# Shaping a minibinder for a Microbacterium macro domain-containing protein

The target is a macro domain-containing protein from Microbacterium.

Target sequence: MQTELTLAHVDRDITTIPVDAIVNPWNRNFVPRWLLMPGGVSGALKRKTGPEPWQDLARHGMLDLGQAVTTSAGALPTAKALIHVAGLTVMWKATPESVRLSTVNAVAEARAHGFRSLAIPLIGAGHGGLTAEESRTEILRALDPTAPLHVIVVEHTP

Starting binder: SKELIRKARREFIPVVNRLIYERYGVKLDDPEVKRRSEALLDLPMPEFMHKLVDVLKEFSGLSEAQLEEVFVEAHKELNQ

Every structure and every effect on binding described here comes from computation, not from experiment.

## Step 1: A8P+L67A+F71Y+L78A

Problem: Binder Ala8 and Phe71 rest against target Trp34 and Val90/Met91, respectively, while binder Leu67 and Leu78 only graze the target. What is the predicted binding consequence of A8P+L67A+F71Y+L78A?

Solution: Decline, and a large one. No reliable bound arrangement emerges. Proline may break the first helix, but any of the four swaps could contribute.

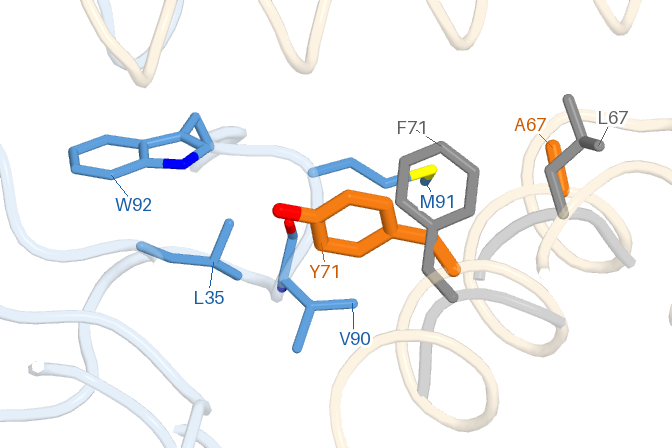
F71Y and L67A overlaid on the earlier pose near target Val90 and Met91, with old side chains gray, new ones orange and target residues blue. In every panel, a dashed line is a polar contact in that particular model; a bond that most other predictions lack is treated as absent in the text.

## Step 2: A8M+E68I+V72M

Problem: Binder Ala8 meets target Trp34, Glu68 meets target Thr89 and Met91, and Val72 meets target Met62 and Val90. Does A8M+E68I+V72M cost us any binding?

Solution: Yes, much predicted binding is lost, and the binder's placement becomes uncertain. Methionine may be too large for position 8.

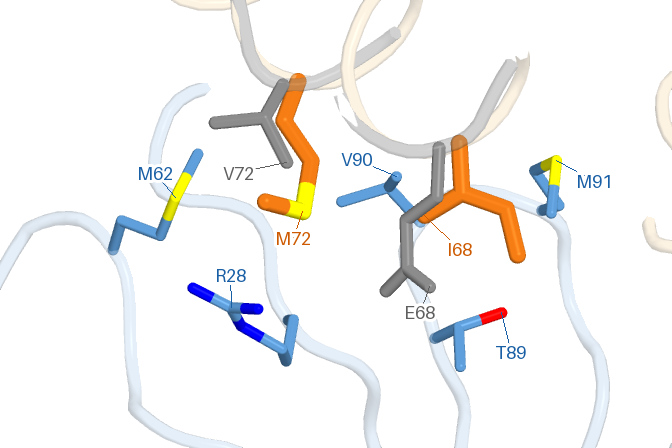
E68I and V72M overlaid on the earlier pose near target Met62, Thr89 and Val90.

## Step 3: P14A+N79Q

Problem: Binder Pro14 has no lasting target contact, and Asn79 lies against target Phe30 and Val31. Does P14A+N79Q disrupt association?

Solution: No, predicted association is promoted, and this becomes the running best. Gln79 hydrogen-bonds to the backbone of target Asn29 and Phe30. Its extra reach probably helps, though removing a helical proline may also matter.

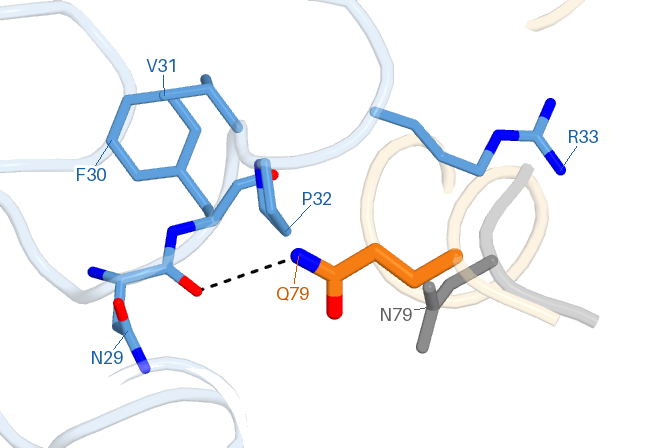
N79Q beside target Asn29, Phe30 and Pro32.

## Step 4: E47S+V72I

Problem: Binder Glu47 brushes target His127, and Val72 touches target Val90. Which word describes the predicted effect of E47S+V72I on binding?

Solution: None, or nearly so, and neither swap is kept. Ser47 makes no stable contact and Ile72 still meets target Val90, suggesting that an extra carbon adds little here.

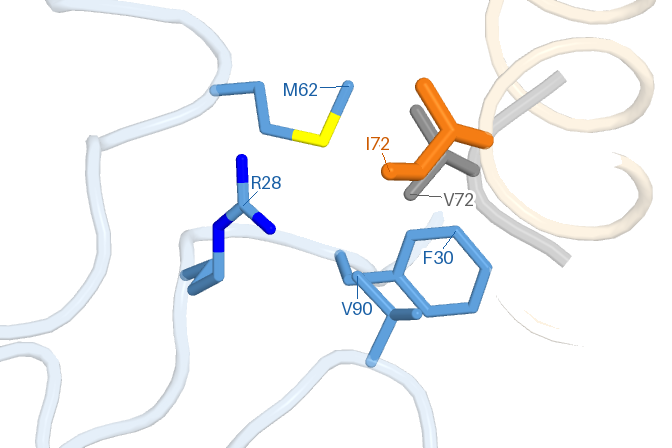
V72I beside target Met62 and Val90.

## Step 5: A8V+M45L+E68S

Problem: Binder Ala8 contacts target Trp34, Met45 contacts target Leu35 and Trp92, and Glu68 contacts target Val90. Does A8V+M45L+E68S cost anything?

Solution: Yes, predicted binding falls. Val8 keeps its partner and Leu45 meets target Trp34 and Trp92, but Ser68 only skims the surface and binder Met49 leaves target Trp92. Thinner packing is a plausible cause.

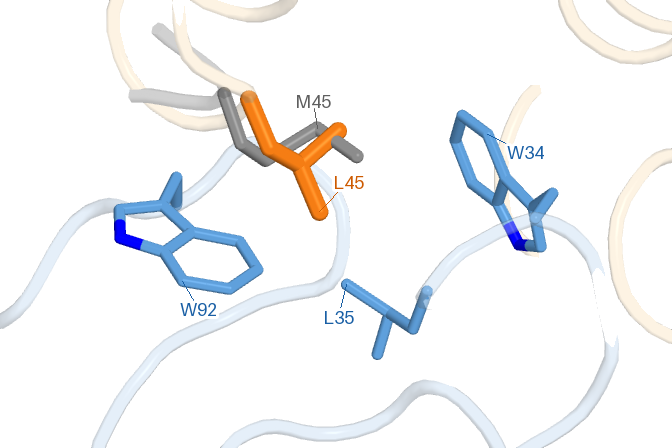
M45L among target Trp34, Leu35 and Trp92.

## Step 6: M45F+V53G+H75A+L78E

Problem: Binder Met45 touches target Leu35 and Trp92, and Val53 touches target Met91. Binder His75 hydrogen-bonds to target Phe30, and Leu78 makes a backbone hydrogen bond to target Arg33. Does M45F+V53G+H75A+L78E disrupt association?

Solution: No, modelled association improves, and all four swaps enter the running best. Phe45 spans target Pro32, Trp34, Leu35 and Trp92. Binder Glu78 and Glu68 form salt bridges with target Arg33 and Arg28, respectively. The smaller Gly53 and Ala75 may let the helices settle differently, but no swap can take sole credit.

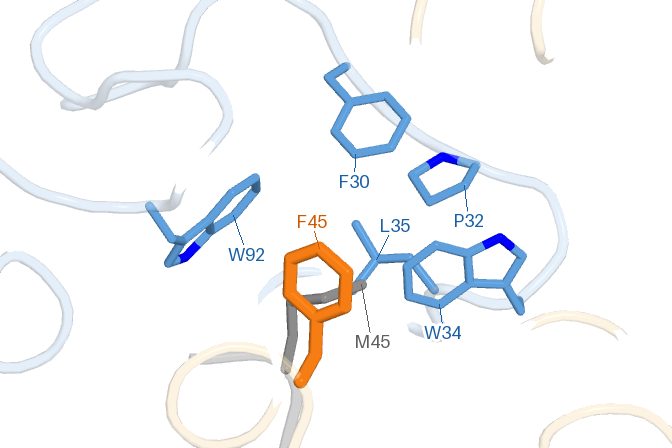
M45F among target Pro32, Trp34, Leu35 and Trp92.

## Step 7: P46Y+V72F

Problem: Binder Pro46 sits against target Trp92 and His127, and Val72 against target Val90. What does P46Y+V72F mean for predicted binding?

Solution: Decline. Tyr46 keeps the same partners, while Phe72 moves to target Met62. Binder Glu78 loses its salt bridge and Gln79 its hydrogen bond, so the added bulk may displace the end of the fourth helix.

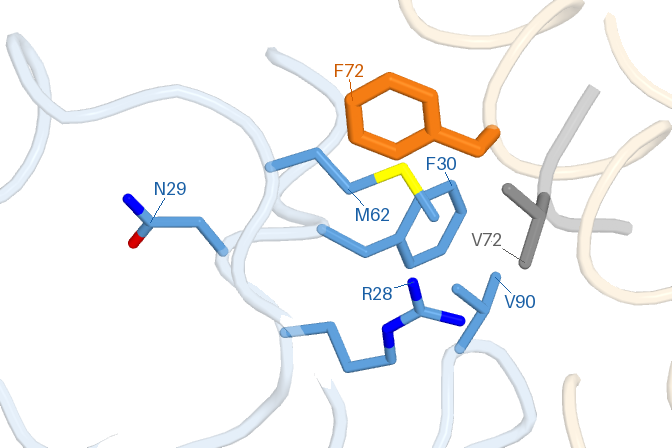
V72F near target Met62 and Val90.

## Step 8: A8L+F48Y+E68R+A75L

Problem: Binder Ala8 and Phe48 touch target Trp34, Glu68 pairs with target Arg28, and Ala75 touches target Phe30. Does A8L+F48Y+E68R+A75L cost us binding?

Solution: Yes, the predicted loss is large, with no dependable pose. Arg68 could repel target Arg28, and the leucines could crowd places where alanine fits.

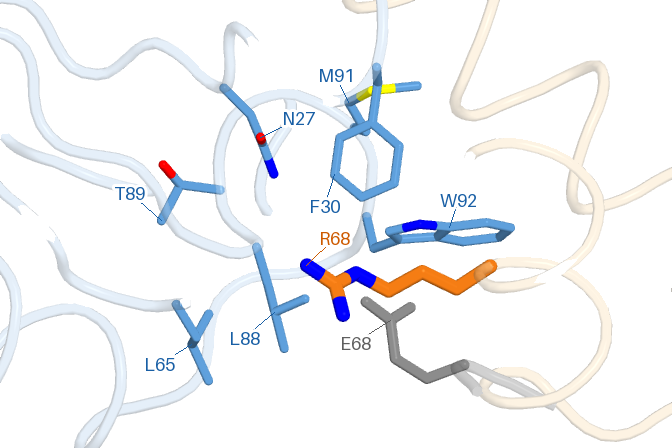
E68R with target Thr89, Met91 and Trp92.

## Step 9: R9L+E64W+V72I

Problem: Binder Arg9 lies along target Trp34, Glu64 pairs with target Lys93, and Val72 meets target Val90. Does R9L+E64W+V72I disrupt association?

Solution: Yes, predicted association is disrupted. All three positions keep those partners, and Ile72 adds target Met62, but the salt bridges from binder positions 64 and 78 disappear. The new nonpolar contacts apparently fail to compensate for the rearrangement.

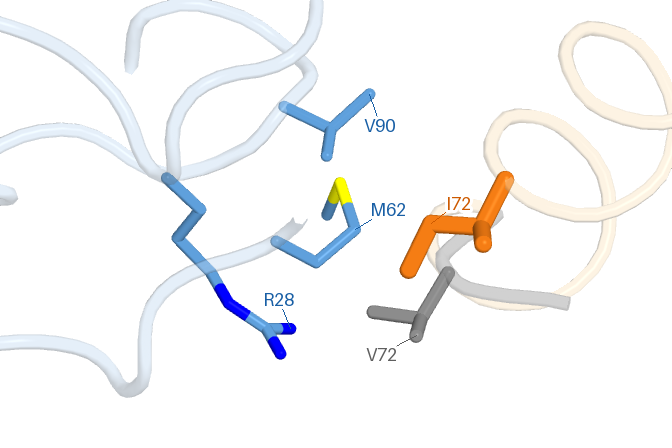
V72I near target Arg28, Met62 and Val90.

## Step 10: F12L+G53W

Problem: Binder Phe12 contacts target Phe30 and Trp34, while Gly53 just reaches target Met91. What word sums up predicted binding after F12L+G53W?

Solution: Decline, a steep one. No trustworthy complex is available to inspect. Tryptophan may not fit at position 53, and losing the ring at position 12 may also hurt.

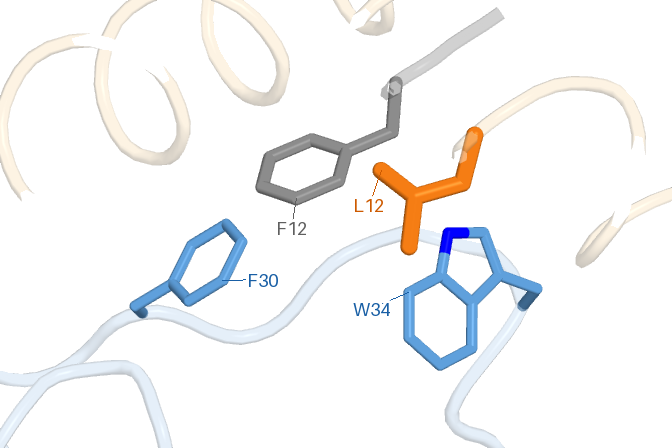
F12L beside target Phe30 and Trp34.

## Step 11: R9T+F45T+L67I

Problem: Binder Arg9 meets target Trp34, Phe45 covers target Pro32, Trp34, Leu35 and Trp92, and Leu67 meets target Met91. Is there a cost to R9T+F45T+L67I?

Solution: Yes, computed binding drops sharply. Thr45 retains only target Trp92 and Thr9 hardly reaches target Trp34, while Ile67 keeps its partner. Threonine seems too short for this hydrophobic patch, and three beta-branched residues may also strain the helices.

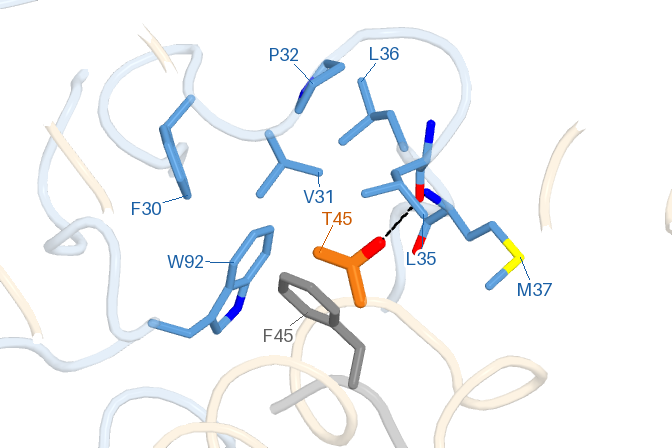
F45T near target Pro32, Leu35 and Trp92.

## Step 12: E64D+L67I+V72I

Problem: Binder Glu64 pairs with target Lys93, Leu67 touches target Met91, and Val72 touches target Val90. Does E64D+L67I+V72I disrupt association?

Solution: Yes, modelled association weakens. Asp64 and Ile67 touch target Met91, but the salt bridges to target Lys93 and Arg33 go, as does the hydrogen bond to target Asn29. Conservative swaps may together shift the fourth helix.

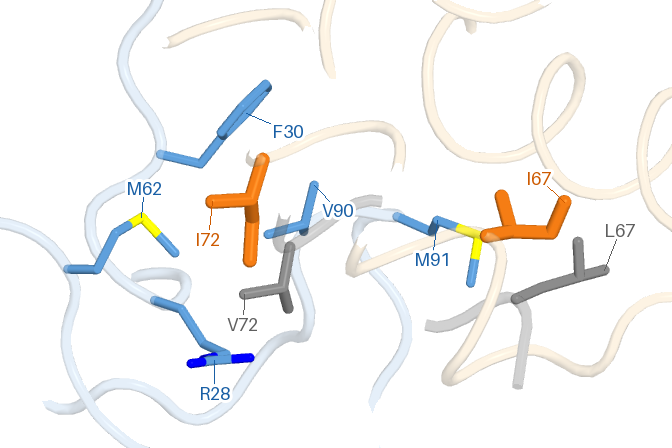
V72I and L67I near target Met62, Val90 and Met91.

## Step 13: P46N+E78I+Q79N

Problem: Binder Pro46 meets target Trp92 and His127, Glu78 pairs with target Arg33, and Gln79 hydrogen-bonds to target Asn29. How does P46N+E78I+Q79N affect predicted binding?

Solution: Decline, by a wide margin. Asn46 keeps its neighbours, Ile78 turns to target Trp34, and Asn79 merely brushes target Val31. Losing both polar links near the binder's end probably contributes.

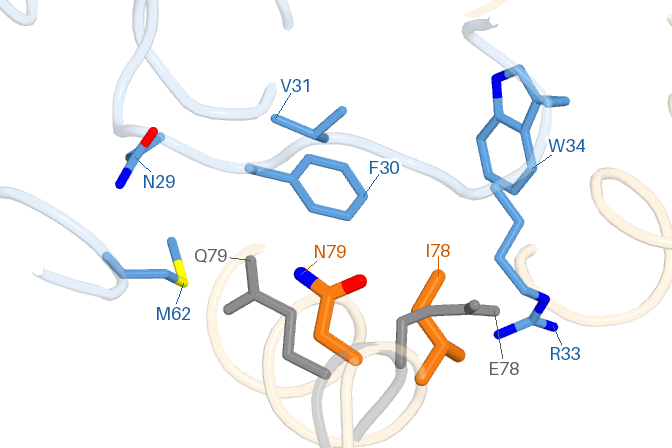
E78I and Q79N near target Asn29, Arg33 and Trp34.

## Step 14: A8L+F48E+E68Y+K76W

Problem: Binder Ala8 and Phe48 contact target Trp34, Glu68 pairs with target Arg28, and Lys76 grazes target Met62. Does A8L+F48E+E68Y+K76W cost us anything?

Solution: Yes, a great deal of predicted binding, and no convincing pose remains. Crowding at position 8, a charge beside target Trp34 and removal of the carboxylate at position 68 are all possible causes.

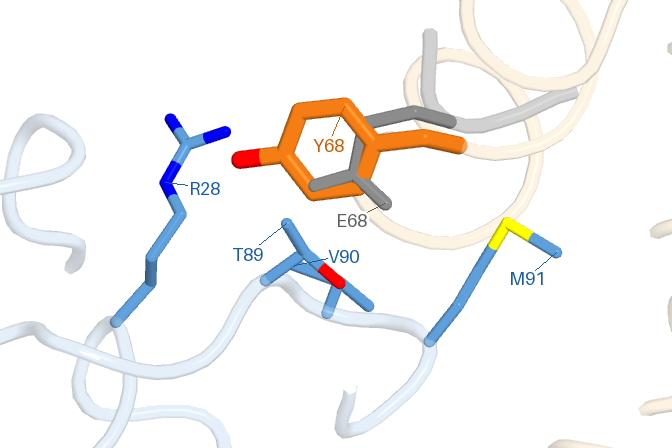
E68Y overlaid on the earlier pose near target Arg28, Thr89 and Val90.

## Step 15: F48L+E64Y+L67E+E68N

Problem: Binder Phe48 touches target Trp34, and Glu64 and Leu67 touch target Met91. Binder Glu68 links to target Arg28 and the backbone of target Val90 and Met91. Does F48L+E64Y+L67E+E68N disrupt association?

Solution: Yes, predicted association is severely disrupted. Tyr64 gains a hydrogen bond to target Thr89, but Leu48 loses steady contact and Asn68 makes only glancing ones. Dismantling the polar network at position 68 probably matters, as may placing charged Glu67 against target Met91.

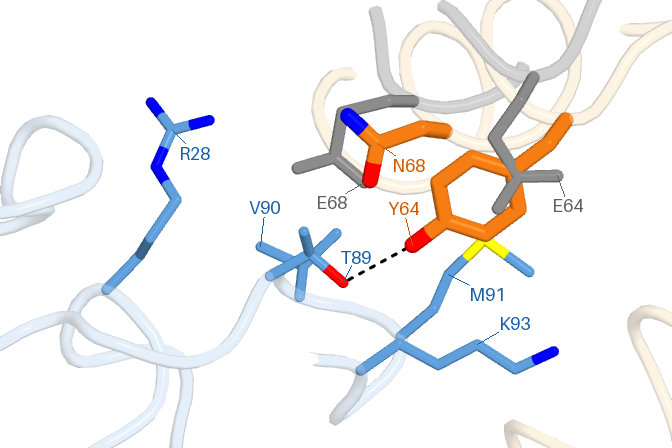
E68N and E64Y near target Arg28, Thr89 and Lys93.

## Step 16: F45M+E64D+V72E

Problem: Binder Phe45 covers the patch around target Trp34 and Trp92, Glu64 pairs with target Lys93, and Val72 meets target Val90. Which word describes the predicted binding consequence of F45M+E64D+V72E?

Solution: Improvement, making this the running best. Met45 touches target Val31 and Trp92, Asp64 has no lasting contact, and Glu72 takes over the salt bridge to target Arg28 from binder Glu68. Binder Ala75 gains target Met62 and Val90. The relocated bridge may seat the helix more closely, though the swaps are not tested separately.

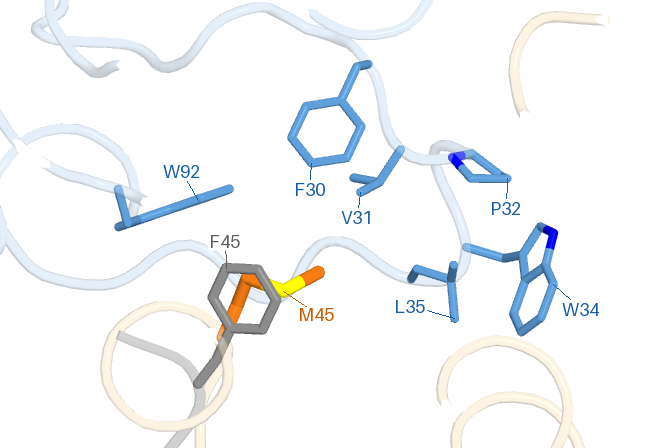
F45M near target Val31, Trp34 and Trp92.

## Step 17: G53Y+E68Y+F71L+Q79I

Problem: Binder Gly53 skims target Met91, and Phe71 rests on target Val90 and Met91. Binder Glu68 and Gln79 hydrogen-bond to target Thr89 and Phe30, respectively. Does G53Y+E68Y+F71L+Q79I cost any binding?

Solution: Yes, predicted binding falls heavily, and the binder cannot be placed reliably. The tyrosines may crowd the surface around target Met91, and isoleucine's side chain cannot hydrogen-bond.

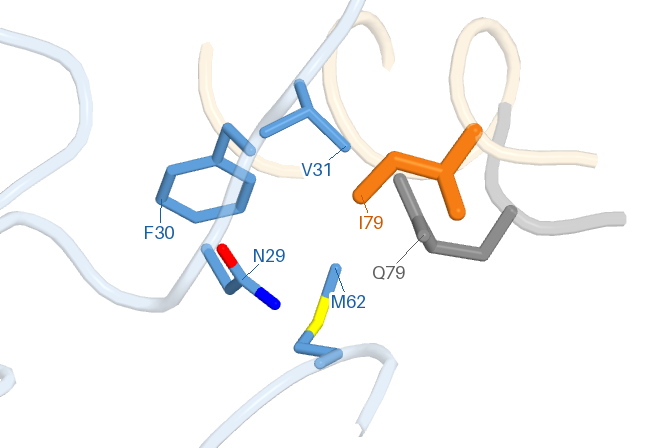
Q79I with target Asn29, Phe30 and Met62.

## Step 18: V26I+P46G+H50S+Q79S

Problem: Binder Val26 lies in a loop without stable target contact. Binder Pro46 and His50 lean on target Trp92, and Gln79 hydrogen-bonds to target Phe30. Does V26I+P46G+H50S+Q79S disrupt association?

Solution: Yes, modelled association is greatly weakened. Ser50 hydrogen-bonds to target Lys93 and His127, but Gly46 scarcely reaches target Trp92, binder Met45 leaves it, and Ser79 disengages. The new bonds seem a poor trade for the lost packing.

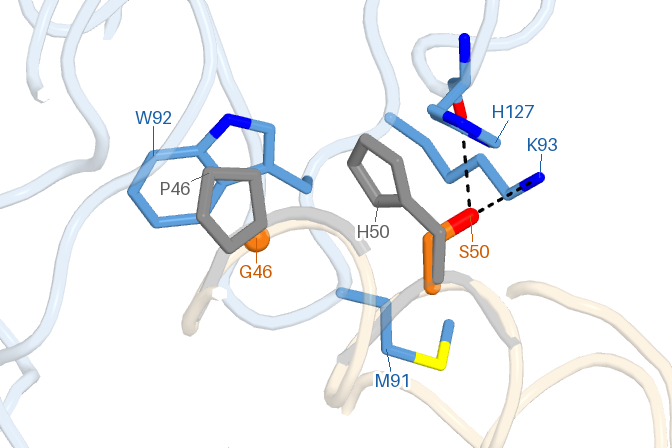
H50S and P46G near target Trp92, Lys93 and His127, with the old binder overlaid on the new pose.

## What this target wants

The best design is that of step 16, predicted to bind far better than the start. It carries P14A+V53G+E64D+V72E+H75A+L78E+N79Q, with position 45 back at methionine.

Final binder: SKELIRKARREFIAVVNRLIYERYGVKLDDPEVKRRSEALLDLPMPEFMHKLGDVLKEFSGLSDAQLEEVFEEAAKEEQQ

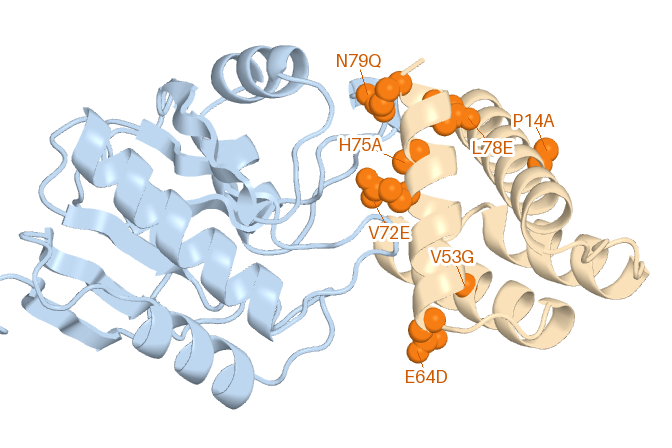
The final complex, with the target pale blue, the binder pale orange and side chains that differ from the start as orange spheres.

The predictions favor nonpolar cover for the target's exposed hydrophobic residues. Binder Met45, Pro46, Met49 and His50 surround target Trp92, and phenylalanine also serves at position 45. Binder Leu67 and Phe71 cover target Met91, while binder Leu4, Ile5 and Ala8 meet the helical target residues Trp34 and Leu35.

Around that core, they favor polar side chains with enough reach: binder Glu72 for target Arg28, Glu68 for target Thr89, and His50 and Gln79 for the backbone of target Trp92 and Phe30. Binder Glu78 can pair with target Arg33, although that bridge is not among the final contacts.

They disfavor designs with bulky swaps at binder positions 8, 53 or 75, short side chains around target Trp92, or replacements for binder Glu68 or Gln79. Because every step combines swaps, these preferences for individual positions remain inferences.